Q: What surface of the target does this minibinder cover?
The target, a bacterial DUF1285 domain-containing protein: MAQAGFWAVSSGKISFRRDGRWYSDDEPINNARIAKLFSRCLQQIDDGRWQIAMADERAFVDIDDTPWVVTSVAGDAAAGFTIRLNDDSEEPLDAATLTVGAANVLYTRVKGGRYPARFLRPAYYQLAPAIAERAGRFVIEAGGRQHEIRPAD
The starting binder: EIKFDAPDGQSILIAIKEIEIDGERHSVFYLFNQKSGKIRQFVVNQDAEIVSVEEVELEDILQ

Folding the sequences together gives this model.
């Protein structure tokens, strides 16, 4: 019998929500550096659950929609786009992975394509000028290629 | 109330402070383990990286 699982079980109600904020119960965690730290320490364990890991401290967390969010977009259609996540990391937008979900929310794959990320409204507005509707389908031009933005499943 | 589980019991976040180290702002937060009674200090730099974890006394927090 493994001794390990006891301390991994969280008794707290920490959640990462659609607005890109961390919450303890229903109270937003307002310290920006601590919130960023939580997203930098976020990991998915083998059974699919999410936890924050800091030294030997662990907290299981609820992920409301996506484990990271896109907070801003830079670049242009010719050169391609760079996205910034809420943990202040940057990576190229993988435009082929863009999807559109309920309420016209954009999603992309991040962290080596392993995880989805929801676009916050400011990031959406920064990318939106590059999106066109053609024959009832949404298309984005990025890095000299056109990509269809399909519905999210 | 922000809670964590450690091998020796549940910890809670009891305080956050802002300090300056070598001209750079750092956040410091403290986790109190409810079973052992120990307090751990986490020092976080401007890049949101933990650069120090130390056991401290309550008096150290009050300064």

A: It covers a hydrophobic patch around the target's Ile34, Leu37, Phe38 and Met54, bordered by Arg33 and the acidic Asp56 and Glu57. Every structure and outcome here is computed, and none has been checked by experiment.

Q: Give me a call on the binder edits Ile2Tyr, Lys3Tyr, Asp5Tyr and Val44Glu: keep, cut, or indifferent?

A: Cut; predicted binding worsens sharply, and no reliable pose emerges. Originally, Ile2 rests on target Ile14 and Ser24, and Val44 on target Arg33 and Leu37. Crowding from the tyrosines or a charge beside that leucine could be responsible.

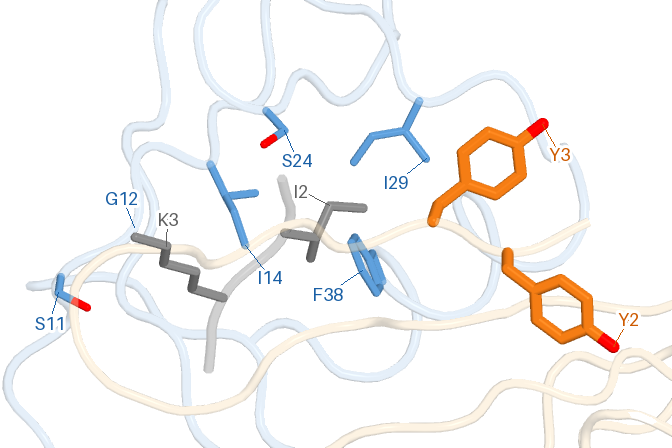
Ile2Tyr and Lys3Tyr on the starting pose near target Ile14 and Ser24, with old side chains gray, new ones orange and target residues blue. Dashes in these pictures mark polar contacts in a single prediction; some don't hold up in repeat predictions, and the text doesn't count them.

Q: Would Pro7Lys with Val44Gln disrupt binding?

A: Yes, severely, in the prediction, which finds no trustworthy placement. Pro7 lies against target Asp56 and probably stiffens its own loop. Lysine would loosen that loop, while glutamine brings a polar group toward target Leu37.

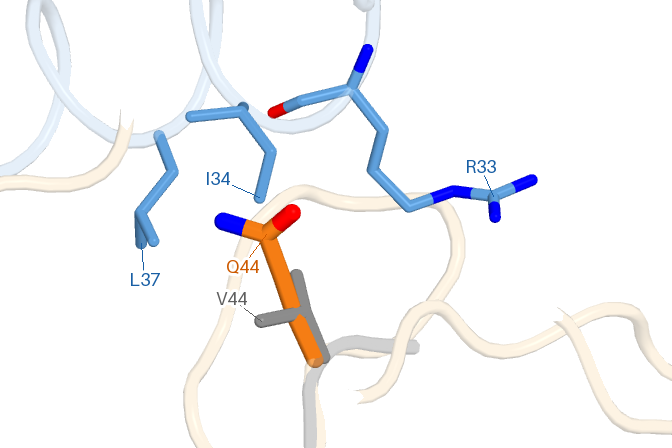
Val44Gln on the starting pose, beside target Arg33, Ile34 and Leu37.

Q: I'm deciding whether to order Glu18Tyr, Leu31Tyr, Asn45Arg and Ala48Ser together. Better or worse than the current lead?

A: Much worse; predicted binding drops and the pose is uncertain. Glu18 hydrogen-bonds to target Asn31 and forms a salt bridge with target Arg33. Tyrosine removes that charge, and Asn45Arg puts a positive one near the same arginine, plausibly a poor combination.

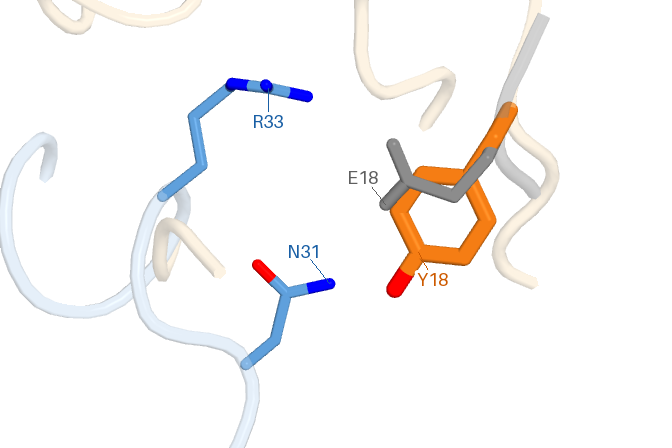
Glu18Tyr on the starting pose, beside target Asn31 and Arg33.

Q: What do Gln10Arg, Ser11Asn, Leu31Tyr and Phe42Gln do to binding?

A: They weaken it greatly in the model, leaving no dependable pose. In the current lead, binder Ser11 and Leu31 meet target Glu57, and Phe42 covers target Met54. Glutamine may be a poor substitute for an aromatic ring against methionine.

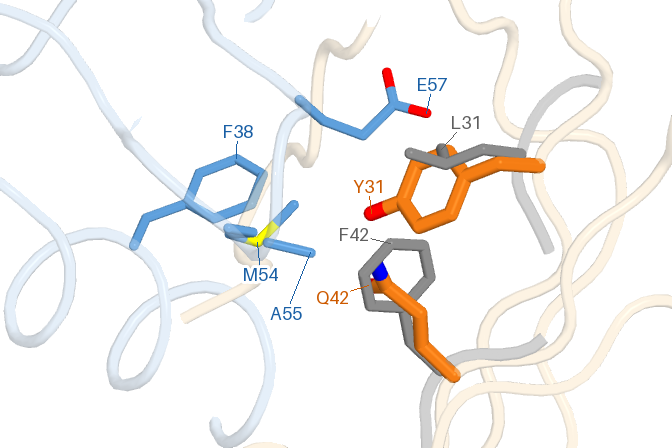
Phe42Gln and Leu31Tyr on the starting pose, near target Met54 and Glu57.

Q: Do Phe4Tyr, Asp5Arg, Val44Tyr and Asp47Pro leave binding unchanged?

A: No, expected binding goes far down, with no credible pose. Phe4 nestles among target Phe38, Ile52 and Met54, where a hydroxyl may be unwelcome. Proline could also distort the backbone through which Asp47 hydrogen-bonds to target Arg40.

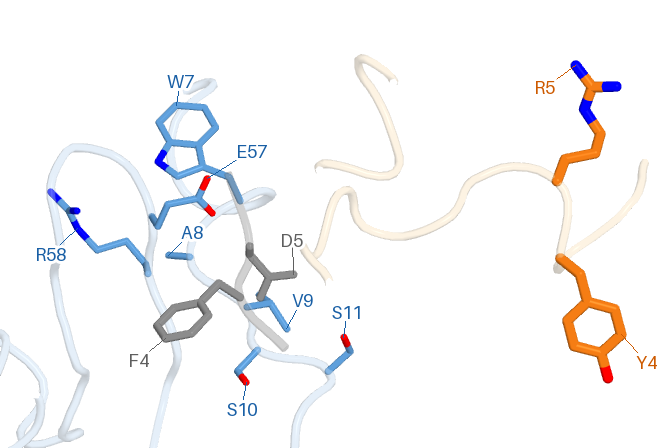
Phe4Tyr and Asp5Arg on the starting pose, near target Ser11, Glu57 and Arg58.

Q: Does the Lys3Arg, Asp5Thr mutant bind less or more avidly?

A: Much more avidly, by prediction, so it becomes the current lead. Lys3 grazed target Ile14 and Ala59, and Asp5 paired backbones with target Arg58. Their replacements only brush target Ser10 and Ser11, but the pose shifts. Binder Ser11 takes over the pairing with Arg58, binder Leu13 reaches target Ile14, and binder Ile16 reaches target Ile29, while Phe4 leaves target Met54, Glu57 and Arg58. The gain probably comes from this reseating.

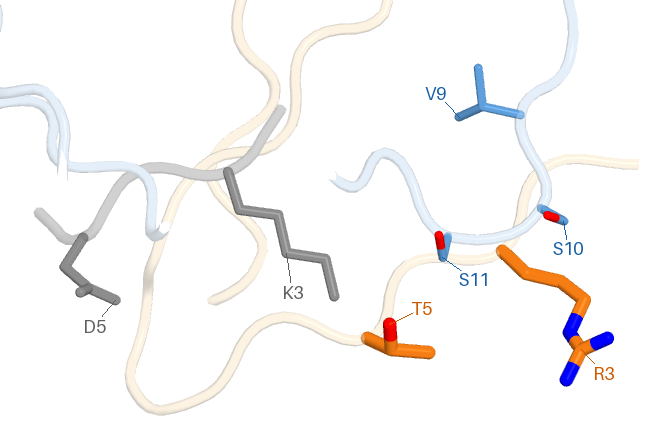
Asp5Thr and Lys3Arg near target Val9, Ser10 and Ser11, with the old binder laid onto the new pose.

Q: Keep or cut Gln10Lys with Gln46Lys?

A: Cut; modelled binding worsens. In the current lead, Gln10 hydrogen-bonds to target Gln51 and the backbone of target Ala59 and Phe60. Lysine keeps the Gln51 bond but loses the backbone ones, and Lys46 only skims target Arg33, where glutamine packed. Neither loss can be singled out as the cause.

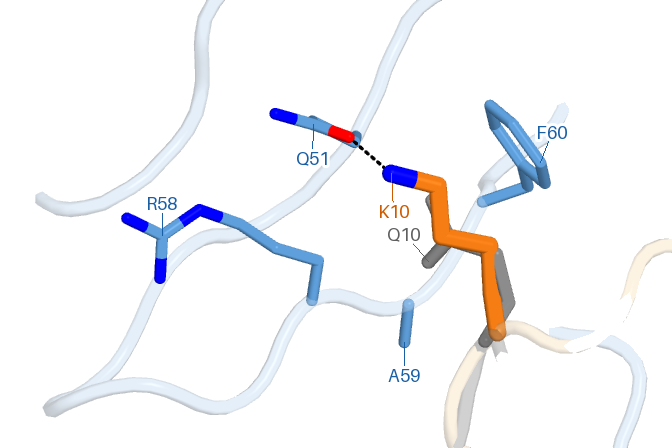
Gln10Lys beside target Gln51, Arg58, Ala59 and Phe60.

Q: Would Gln10Leu with Ala48Trp disrupt binding?

A: Yes, predicted binding is badly disrupted. Leucine's side chain cannot hydrogen-bond, and position 10 loses steady contact. Trp48 reaches beyond alanine to target Leu37 and Asp88, but the pose moves, and binder Ser11, Leu13 and Ile16 lose the contacts they had gained. The bulky ring may lever the binder out of place.

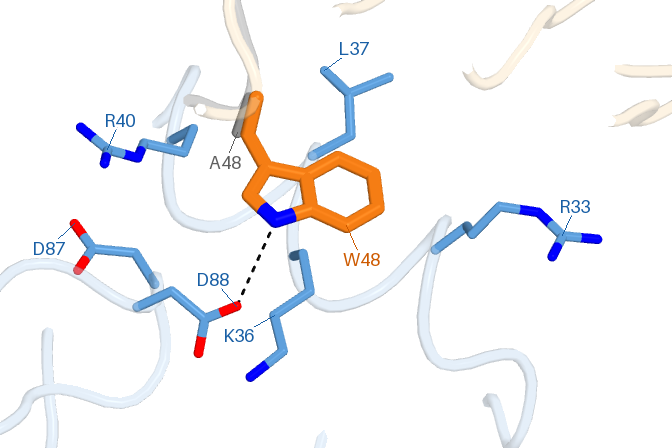
Ala48Trp near target Lys36, Leu37, Arg40 and Asp88, with the old binder laid onto the new pose.

Q: If I order Arg25His, His26Phe, Ala48Lys and Leu62His together, do I get a better or worse binder?

A: Far worse, as computed, and without a settled pose. Ala48 sits by target Arg33, Lys36 and Arg40, which would likely repel a lysine. Histidine also replaces the hydrophobic Leu62 that lies against target Phe6.

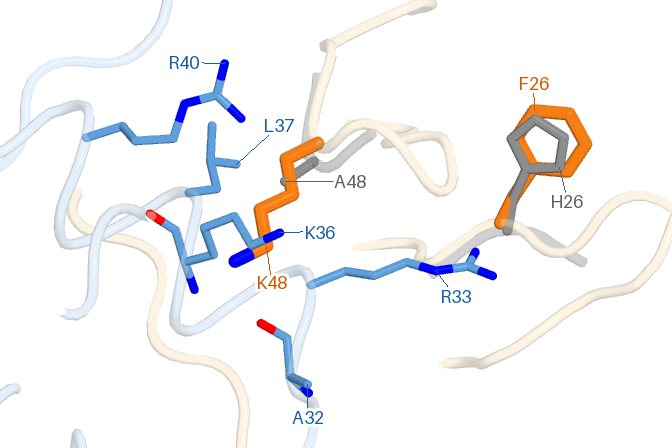
Ala48Lys and His26Phe on the earlier pose, near target Arg33, Lys36 and Arg40.

Q: What do Ile14Leu, Arg40Ser, Phe42Met and Val44Ala do?

A: They weaken predicted binding drastically, and the placement becomes unreliable. Serine cannot form binder Arg40's salt bridges with target Asp56 and Glu57. The smaller side chains at 42 and 44 probably also cover less of target Met54 and Leu37.

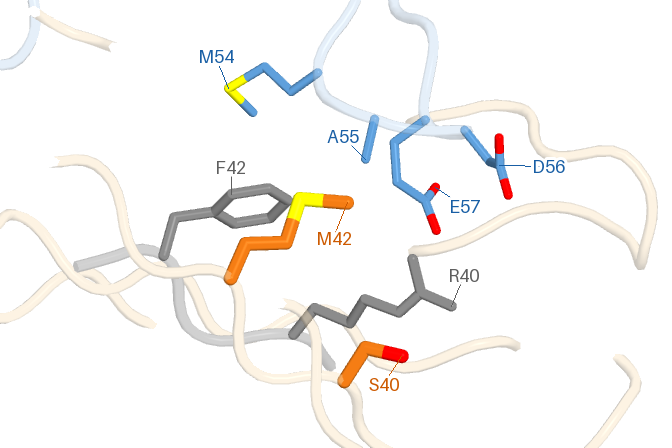
Phe42Met and Arg40Ser near target Met54, Asp56 and Glu57.

Q: Is binding unchanged by Glu1Lys, Gln10Asp, Arg40Met and Phe42Tyr?

A: No, it goes down steeply in the model, with no convincing pose. Methionine removes the charge facing target Asp56 and Glu57, and aspartate lacks the amide that Gln10 offers to the target backbone. Both could contribute.

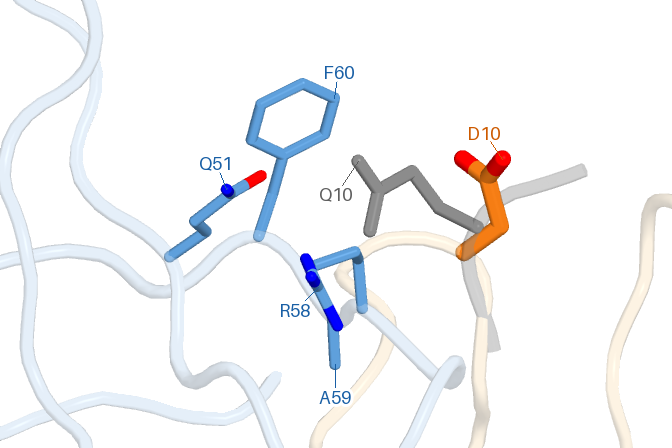
Gln10Asp on the earlier pose, beside target Gln51, Ala59 and Phe60.

Q: With Arg25Lys, His26Gln, Arg40Trp and Leu62Phe, is binding less or more avid?

A: Far less avid, the prediction says. Positions 25 and 26 keep their contacts with target Arg33. Trp40 hydrogen-bonds to target Glu57, but the salt bridges are gone, a plausible cost. Phe62 meets target Trp7 instead of Phe6, the pose shifts, and Ala48 loses its backbone bond to target Arg40.

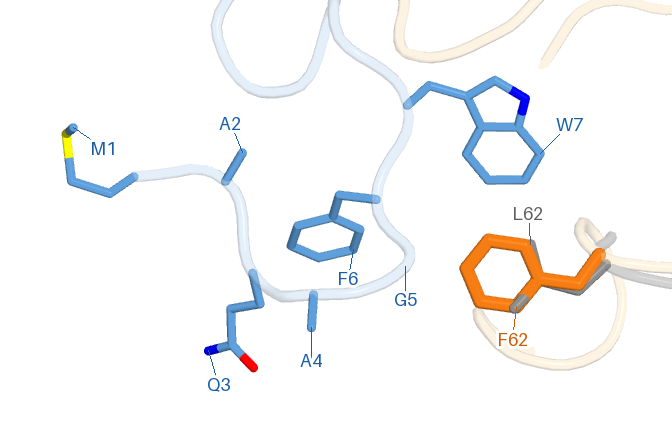
Leu62Phe near target Gly5, Phe6 and Trp7.

Q: Your call on Thr5Ser, Gln10Asn, Ser11Asp and Ala15Gly?

A: Cut; expected binding worsens greatly, and no pose can be trusted. Binder Ser11 hydrogen-bonds to target Glu57, so aspartate would set acid against acid. Asparagine may fall short of Gln10's partners, and glycine may destabilize the binder's first strand.

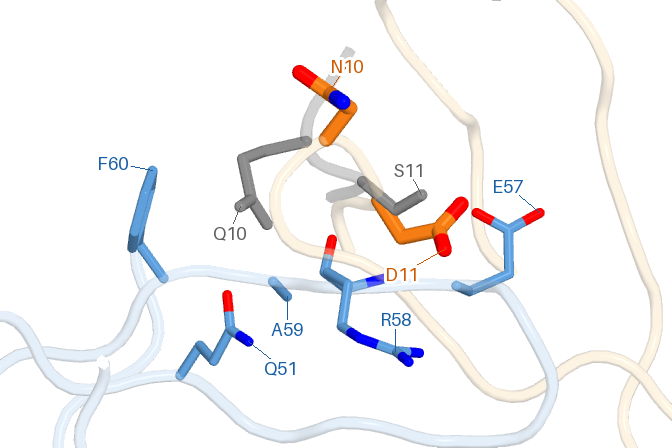
Gln10Asn and Ser11Asp on the earlier pose, near target Gln51, Glu57 and Arg58.

Q: Would Ile12Ala, Glu18Asp, Gln46Lys and Ala48Ser disrupt binding?

A: No, they enhance predicted binding, and this mutant becomes the current lead. Ala12 brushes target Ser11 and Gly12 as isoleucine did, Asp18 keeps the bond to target Asn31, and Lys46 loosens contact with target Arg33. Ser48 trades alanine's backbone bond to target Arg40 for a bond to Arg33's backbone and adds contact with target Leu37. Binder Ser27 also settles against Arg33. A small hydroxyl may suit position 48, but Ala48Ser and Gln46Lys each appeared in a losing mutant, so the credit stays with the set.

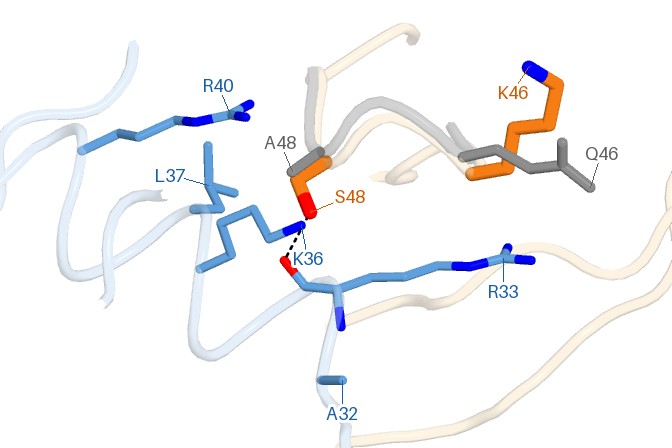
Ala48Ser and Gln46Lys near target Arg33, Lys36, Leu37 and Arg40.

Q: Would an order of Gln10Lys with Val53Ile give better or worse binding?

A: Neither; the prediction is about the same, so the current lead stays. Lys10 again keeps target Gln51 and loses the backbone bonds, while Ile53 grazes target Ala55, where valine had no steady contact. Ser48 slips off target Leu37, but binder Ile2 and Leu13 gain target Trp7 and Phe38, perhaps compensating. Those backbone bonds therefore seem dispensable in some settings.

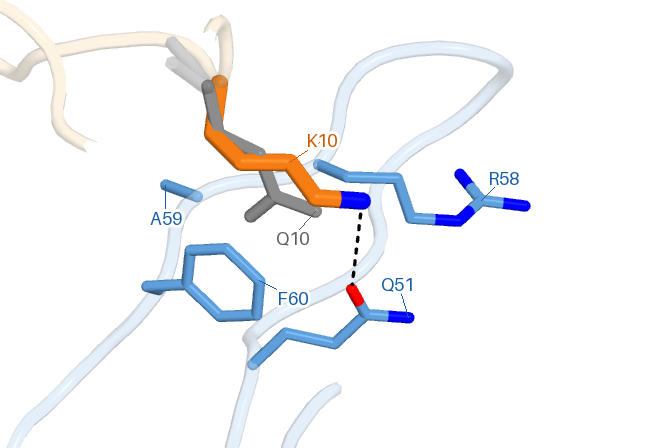
Gln10Lys beside target Gln51, Arg58, Ala59 and Phe60.

Q: What do Gln10Met, Ala12Leu, Glu20Ala and Arg40Leu do to binding?

A: They weaken it in the model, and are dropped. Met10 still lies on target Arg58 and Phe60 but makes no hydrogen bonds, and Leu40 touches target Glu57 without salt bridges. Contacts at 12 and 20 are unchanged, while binder Pro7, Asp8 and Ser27 lose some packing. The missing polar bonds are the likeliest explanation.

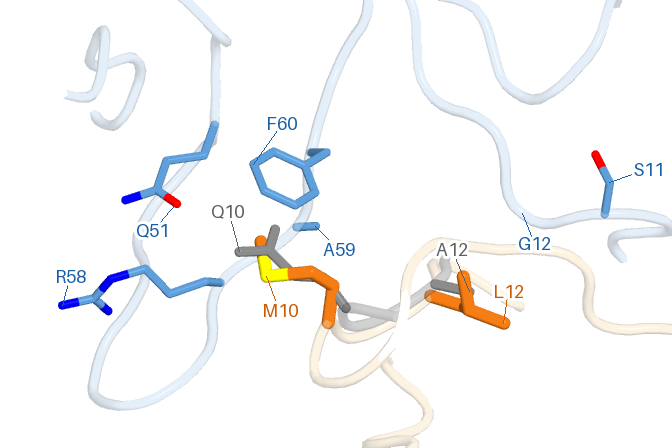
Gln10Met and Ala12Leu near target Ser11, Gly12, Gln51 and Phe60.

Q: Which design is best overall?

A: The one carrying Lys3Arg, Asp5Thr, Ile12Ala, Glu18Asp, Gln46Lys and Ala48Ser, which has a confidently modelled interface and is predicted to bind far better than the start.
Its sequence: EIRFTAPDGQSALIAIKDIEIDGERHSVFYLFNQKSGKIRQFVVNKDSEIVSVEEVELEDILQ

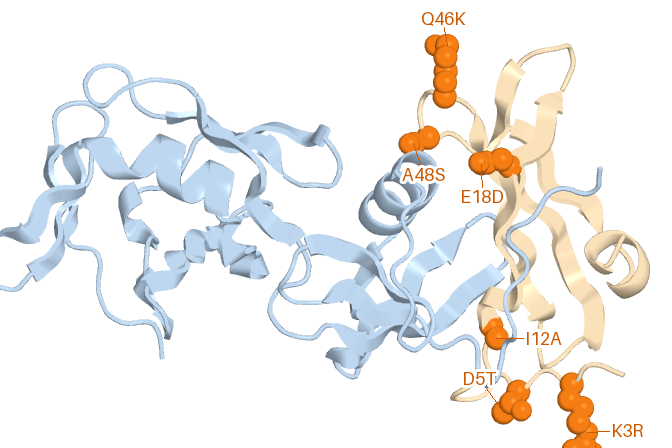
The final complex, with the target pale blue, the binder pale orange and side chains that differ from the start as orange spheres.

Q: What does this target want from a binder?

A: The predictions favor a hydrophobic center, with binder Phe29, Phe42, Val44 and Ile50 covering the patch around target Leu37 and Met54. Binder Leu13 and Ile16 extend it to target Ile14 and Ile29, and Leu62 rests on target Phe6.

At the rim, they favor matched polar groups: binder Arg40 against target Asp56 and Glu57, binder Ser11 bonding to target Glu57 and Arg58, and binder Asp8 and Asp18 meeting target Lys13 and Asn31. Position 10 appears to suit a long hydrogen-bond donor, glutamine or sometimes lysine, and position 48 a small residue.

They disfavor removing the charge at 40, replacing Phe42 or Val44, putting bulk at 48 and placing an acid at 11. Every mutant changes several residues, so these preferences are inferred from combinations.